A nanobody at the surface of SpoVG

We start with a nanobody that lies across a helix and the N-terminal stretch of its target, the putative septation protein SpoVG. All the structures and binding effects here are computed, not measured.

The target: MVEITEVRIYKMENSGNLKAYATVTLDESYAVHGLKVLEGEKGLWVSMPATKSKKTGEFKDVFHPISPEAREGLVAAVLLKYGDDGVGEAS

The starting design: EVQLVESGGGLVQPGGSLTLSCAASGFTVSDYASAWYRQAPGKKRELVAFIVRDGYPRNMDSVKGRFTISRDNAKNSVYLQMNSLRAEDTAVYYCAALDMDTNRASWGQGTLVTVSS

Modelled complex:
Amino acid sequence: MVEITEVRIYKMENSGNLKAYATVTLDESYAVHGLKVLEGEKGLWVSMPATKSKKTGEFKDVFHPISPEAREGLVAAVLLKYGDDGVGEAS
Amino acid sequence: EVQLVESGGGLVQPGGSLTLSCAASGFTVSDYASAWYRQAPGKKRELVAFIVRDGYPRNMDSVKGRFTISRDNAKNSVYLQMNSLRAEDTAVYYCAALDMDTNRASWGQGTLVTVSS
């Protein structure tokens, strides 16, 4: 099982729906940049690193989990680390 | 209503062990992601360990090999087993629960752990 061994959060101060960028480290060996924490109508969610196709204008993930367990672990790690500075607390 | 109550903190010697407990009410812990955080004096609060619905413990690098999160569904509780304690582990430890459908978090009040000779 690939382990998420570090998460770094870079919070945005003036962005509307974009709350943060995130970098995750896998097995102490691989860094994945470009994850985002976004606010939607149903609350916070995590966007995977993606590039925009010049041909179609569609975004395609360059990295994503392919199992439910990996997805939940990755999303939870990012959101829990995003909350280090007070998710659910004032200041 | 969702509530989390931490207990088990105290004074412990370096190299010692301590088990923290987090009793949950108002929700079923197996349906949520649960986490332990800590905040040392003068430092920002940091994630220590978490467990999601799959029940597999996930521990951050700073405590890997020494601390282990676990969940007891029958007692609706989450635990942090802390071994090989060091002075730098001195902090207030907080339990948190994340609703994986709404991504909203709830927090406990914290329990103090002091590692000192």

Numbering is sequential along each chain. The binder's Ala35, Tyr37, Leu47, Phe50 and Leu98 gather around Leu80 on the target helix. In the binder's CDR2 loop, Arg53 forms a salt bridge with target Glu72, while CDR3 reaches target Ala76 and Leu79. Each design edits the best so far, which we call the incumbent.

1. We change alanine 33 to valine and aspartate 54 to serine. Ala33 has no steady contact, and Asp54 grazes target Met1, Glu69 and Glu72. Swapped into the incumbent, the pair boosts predicted binding and is kept. Val33 rests on target Glu72 and Ala76, and Ser54 hydrogen-bonds to target Glu69. Filling a gap and removing an acid from beside acids may both help.

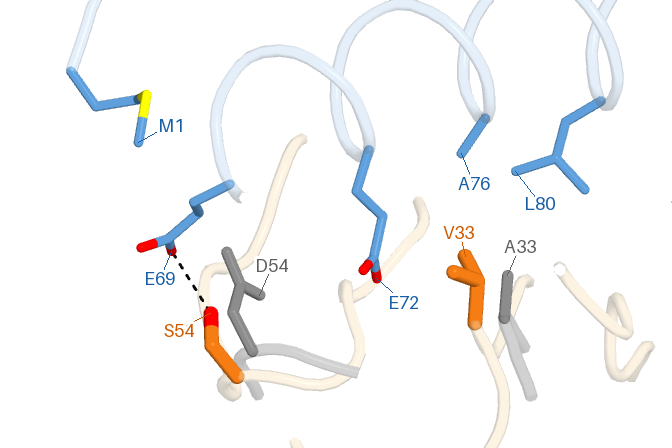
Alanine 33 to valine and aspartate 54 to serine, with old side chains gray, new ones orange, and target residues, including Glu69, Glu72 and Ala76, blue. The close-ups each come from a single predicted structure, whose polar contacts are dashed; a bond that most other predictions lack is treated as absent in the text.

2. Next come tyrosine 56 to isoleucine and threonine 102 to glutamine. Tyr56 lies against target Met1, and Thr102 brushes target Lys42. The edits are predicted to render the binder less potent, so the incumbent stays. Ile56 still meets Met1 and Gln102 remains peripheral, but binder Arg58 loses target Ile4, suggesting a shift in CDR2.

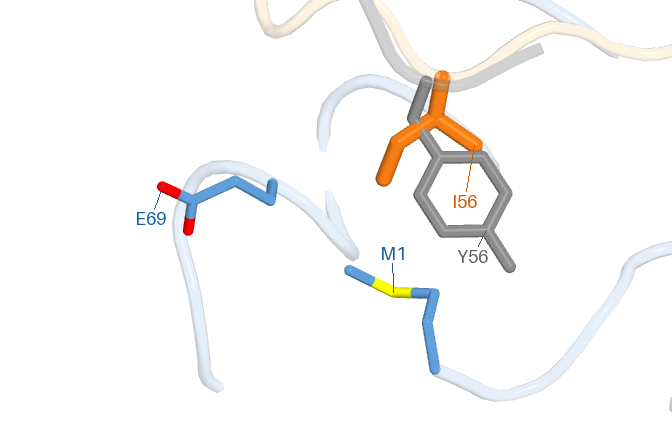
Tyrosine 56 to isoleucine, beside target Met1 and Glu69.

3. Now take arginine 58 to tyrosine. Arg58 touches target Ile4 and hydrogen-bonds to the backbone of target Val2. The computed verdict is improved binding, and Tyr58 is carried forward. It covers target Ile4 and Gly73, while binder Tyr56 gains a hydrogen bond to the target's Met1 backbone. A ring probably suits this nonpolar patch.

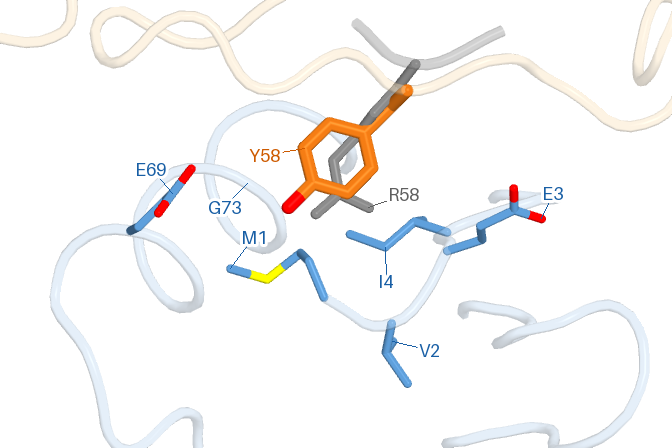
Arginine 58 to tyrosine, near target Val2, Ile4 and Gly73.

4. We try serine 54 to threonine and asparagine 59 to aspartate. Ser54 hydrogen-bonds to target Glu69, and Asn59 skims target Ile4 and Thr5. The modelled complex binds less tightly than the incumbent, which stays. Thr54 loses the hydrogen bond, and Asp59 puts negative charge beside target Glu3. Either could be responsible.

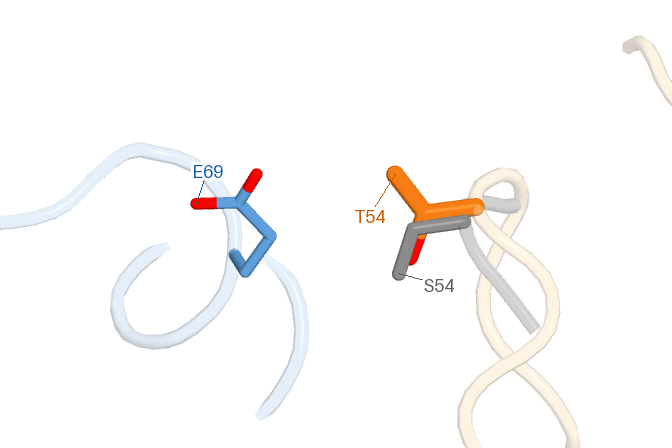
Serine 54 to threonine, beside target Glu69.

5. This design pairs phenylalanine 50 to asparagine with tyrosine 56 to isoleucine. Phe50 spans target Gly73, Ala76, Ala77 and Leu80, and Tyr56 holds target Met1. Together the edits severely impair predicted binding and are dropped. No reliable arrangement emerges, so we can only infer that a small polar amide poorly replaces a ring on this hydrophobic face.

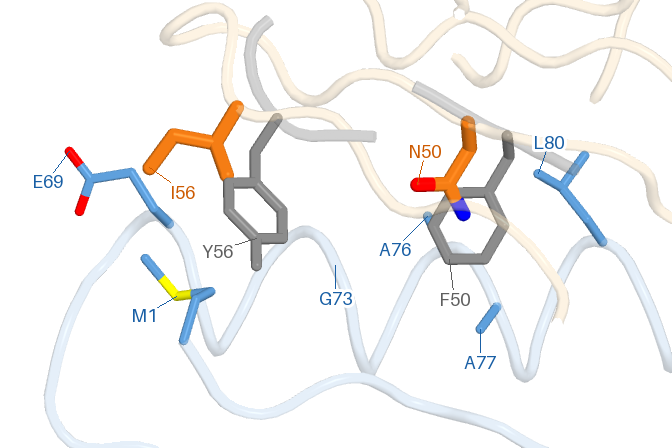
Phenylalanine 50 to asparagine and tyrosine 56 to isoleucine, with target Met1, Ala76, Ala77 and Leu80.

6. Consider alanine 35 to valine and asparagine 103 to phenylalanine. Ala35 touches target Leu80, while Asn103 meets target Leu79 and hydrogen-bonds to the target's Leu44 backbone. The binder is expected to be less potent, and neither edit is kept. Val35 retains Leu80 and Phe103 contacts Leu44 and Leu79, but binder Tyr37 and Met100 lose packing against the helix. The added bulk may crowd them.

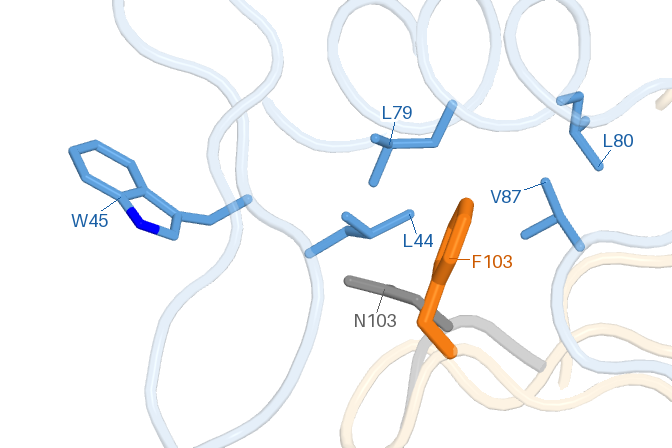
Asparagine 103 to phenylalanine, near target Leu44 and Leu79.

7. We turn to arginine 53 to tyrosine and leucine 98 to tryptophan. Arg53 pairs with target Glu72, and Leu98 sits on target Ala76 and Leu80. The predicted verdict is greatly reduced binding, so the incumbent holds. Tyr53 keeps the backbone hydrogen bond but loses the salt bridge. Trp98 contacts target Leu80 and Gly83, while binder Ala35 and Tyr37 stop packing against Leu80. Lost charge and crowding are both plausible causes.

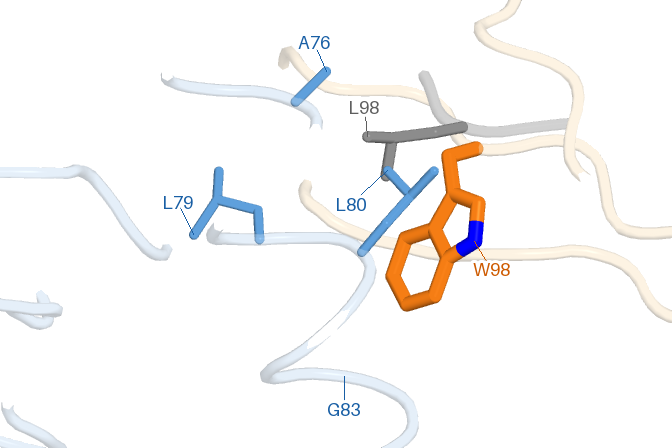
Leucine 98 to tryptophan, near target Ala76, Leu80 and Gly83.

8. Here we make phenylalanine 50 to methionine and tyrosine 56 to histidine, replacing rings that touch the target helix and target Met1, respectively. This complex is predicted to bind less tightly and is set aside. Met50 reaches the same helix residues, perhaps less snugly than a flat ring. His56 touches target Met1 and Glu69 but lacks the hydrogen bond.

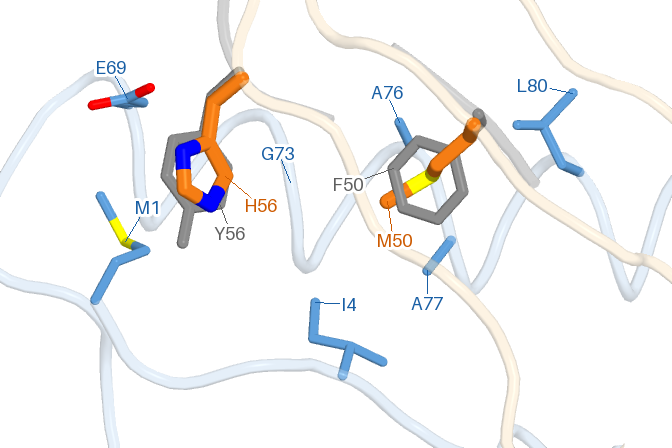
Phenylalanine 50 to methionine and tyrosine 56 to histidine, with target Met1, Glu69, Ala76 and Leu80.

9. Now we change valine 52 to arginine. Val52 leans on target Glu72. Placed in the incumbent, the edit impairs predicted binding and is discarded. Arg52 meets target Gly73 without forming a salt bridge, and binder Tyr56, Tyr58 and Asp61 all lose contacts. The long, charged side chain seems to disturb its neighbours.

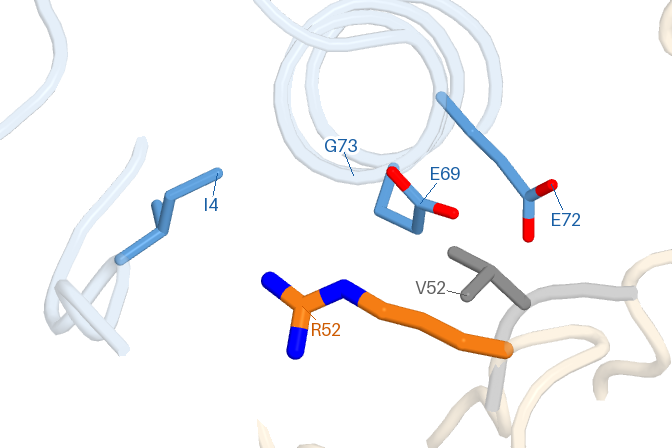
Valine 52 to arginine, near target Glu72 and Gly73.

10. We try valine 52 to leucine with asparagine 59 to tyrosine. Val52 rests on target Glu72, and Asn59 only just reaches target Ile4 and Thr5. The pair is expected to make the binder more potent, giving a new incumbent. Leu52 spans target Glu72 and Gly73, while Tyr59 finds no lasting partner. Modest nonpolar growth at 52 may explain it, though neither edit is tested alone.

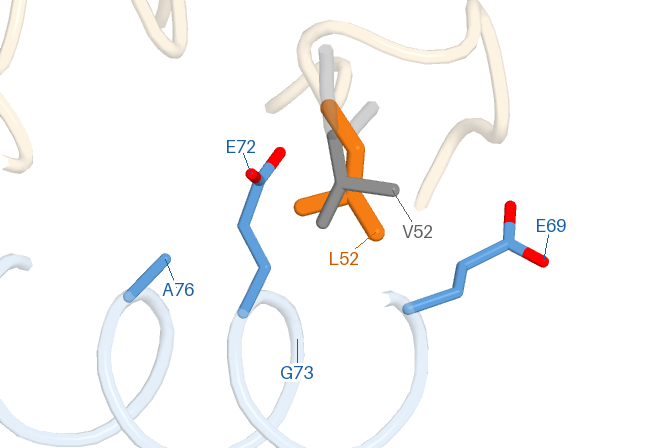
Valine 52 to leucine, near target Glu72 and Gly73.

11. In CDR3, we make methionine 100 to isoleucine and threonine 102 to glutamate. Met100 lies along target Glu72, Val75 and Ala76, and Thr102 grazes target Lys42 and Leu44. The computed verdict is sharply reduced binding, and both are dropped. Ile100 keeps the same partners and Glu102 hardly meets Lys42, so the contacts do not explain the loss.

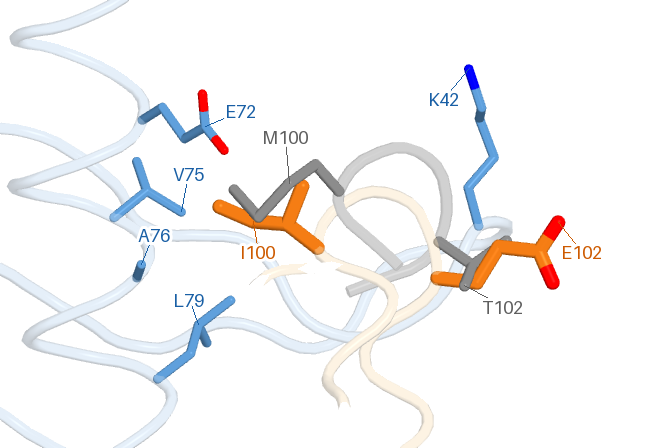
Methionine 100 to isoleucine and threonine 102 to glutamate, with target Lys42, Glu72, Val75 and Ala76.

12. Next are tyrosine 58 to histidine and tyrosine 59 back to asparagine. Tyr58 now touches target Ile4, and Tyr59 has no stable contact. The modelled complex binds more tightly and becomes the incumbent. His58 lies against target Glu3 and Ile4 and hydrogen-bonds to the latter's backbone, while the binder's Asn59 backbone bonds to Glu3. These links probably secure the target's N-terminal stretch.

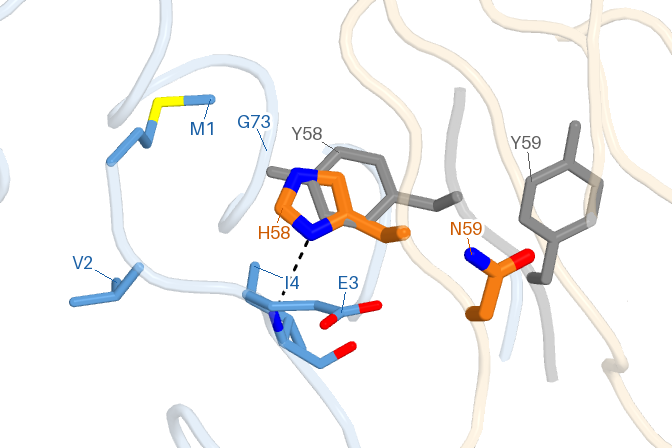
Tyrosine 58 to histidine and tyrosine 59 to asparagine, beside target Glu3 and Ile4.

13. We combine phenylalanine 50 to aspartate with histidine 58 to methionine. Phe50 covers target Ala76, Ala77 and Leu80, and His58 holds target Glu3 and Ile4. The swap greatly impairs predicted binding, so the incumbent remains. The binder cannot be placed with confidence. Burying a charge would likely be costly, as would losing histidine's hydrogen bond.

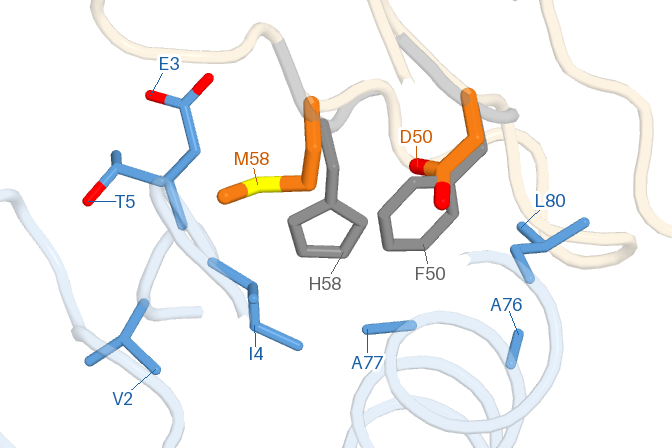
Phenylalanine 50 to aspartate and histidine 58 to methionine, laid onto the earlier design's pose, with target Ile4, Ala76 and Leu80.

14. Take phenylalanine 50 to isoleucine and serine 54 to phenylalanine. Phe50 covers that same helix patch, and Ser54 hydrogen-bonds to target Glu69. The edits are predicted to leave the binder less potent and are not kept. Ile50 misses target Ala76, while Phe54 touches target Met1 and Glu69 without the hydrogen bond. Both losses may matter.

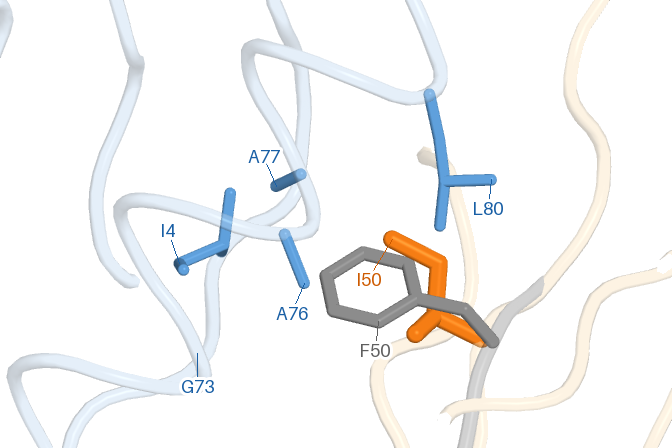
Phenylalanine 50 to isoleucine, near target Ala76, Ala77 and Leu80.

15. Now come asparagine 59 to arginine and asparagine 103 to valine. Asn59 bonds through its backbone to target Glu3, while Asn103 bonds to target Leu44 and touches target Leu79. The predicted verdict is improved binding, and both edits go forward. Arg59 adds a salt bridge to Glu3, and Val103 nestles against both leucines. Charge pairing may help, and valine may fit where phenylalanine seemed bulky.

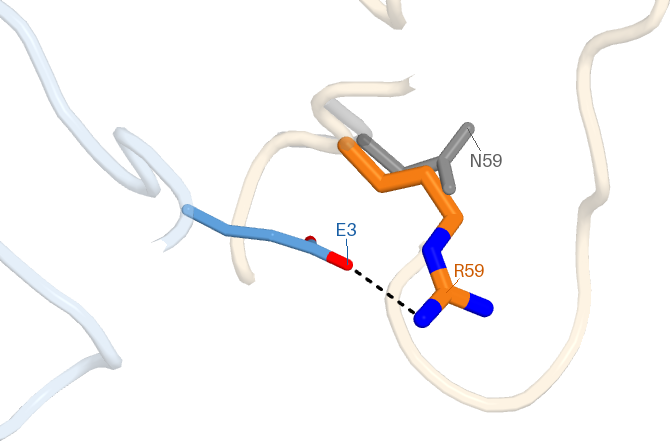
Asparagine 59 to arginine, beside target Glu3.

16. We change alanine 35 to proline. Ala35 sits against target Leu80. The modelled complex binds about as tightly as the incumbent, so alanine stays. Pro35 keeps the Leu80 contact, apparently serving as another compact nonpolar residue, although binder Phe50 slips off target Ala76.

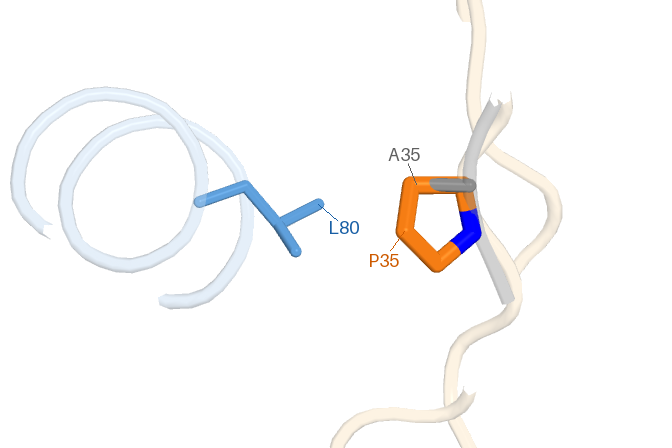
Alanine 35 to proline, beside target Leu80.

17. We try histidine 58 to isoleucine and arginine 59 to tyrosine. His58 hydrogen-bonds to target Ile4, and Arg59 pairs with target Glu3. Swapped into the incumbent, the edits strongly impair predicted binding and are dropped. Ile58 touches target Ile4 and Gly73, and Tyr59 merely brushes Ile4. The likely cost is the vanished hydrogen bonds and salt bridge.

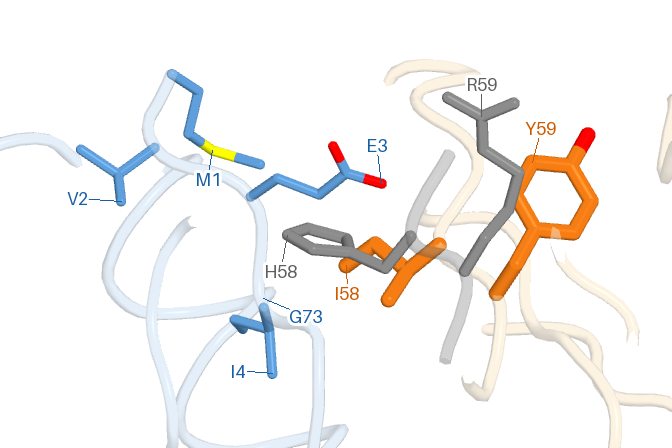
Histidine 58 to isoleucine and arginine 59 to tyrosine, with target Glu3, Ile4 and Gly73.

The best overall is design 15, with a confidently modelled interface and far better predicted binding than the start. It carries the edits to Val33, Leu52, Ser54, His58, Arg59 and Val103.

Its sequence: EVQLVESGGGLVQPGGSLTLSCAASGFTVSDYVSAWYRQAPGKKRELVAFILRSGYPHRMDSVKGRFTISRDNAKNSVYLQMNSLRAEDTAVYYCAALDMDTVRASWGQGTLVTVSS

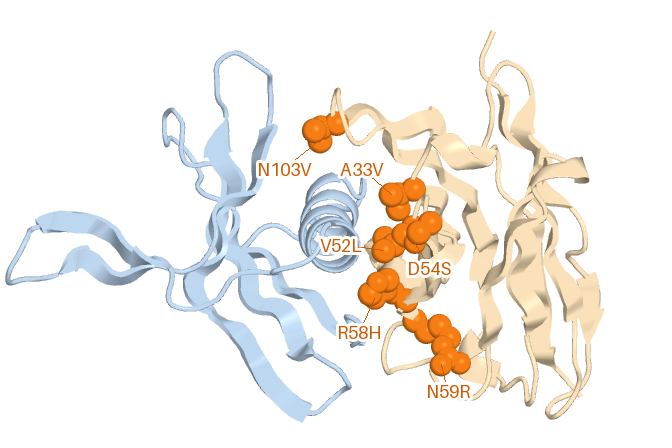
The whole final complex, with the target pale blue, the binder pale orange, and side chains that differ from the start as orange spheres.

So what does SpoVG want? Most edits come in pairs, so individual preferences remain inferences. Against the target helix, the predictions favor a close-fitting hydrophobic surface on the binder: Phe50 at the centre, Val33, Tyr37, Leu47, Leu52, Leu98 and Met100 around it, and compact residues at 35 and 103.

Around that core, they favor matched polar partners: binder Arg53 and Arg59 for target Glu72 and Glu3, binder Ser54 for target Glu69, and binder Tyr56 and His58 for the target's N-terminal backbone. They disfavor replacing the binder's Phe50, especially with a small polar residue, as well as bulk near target Leu80, arginine at binder position 52, and acids beside the target's glutamates.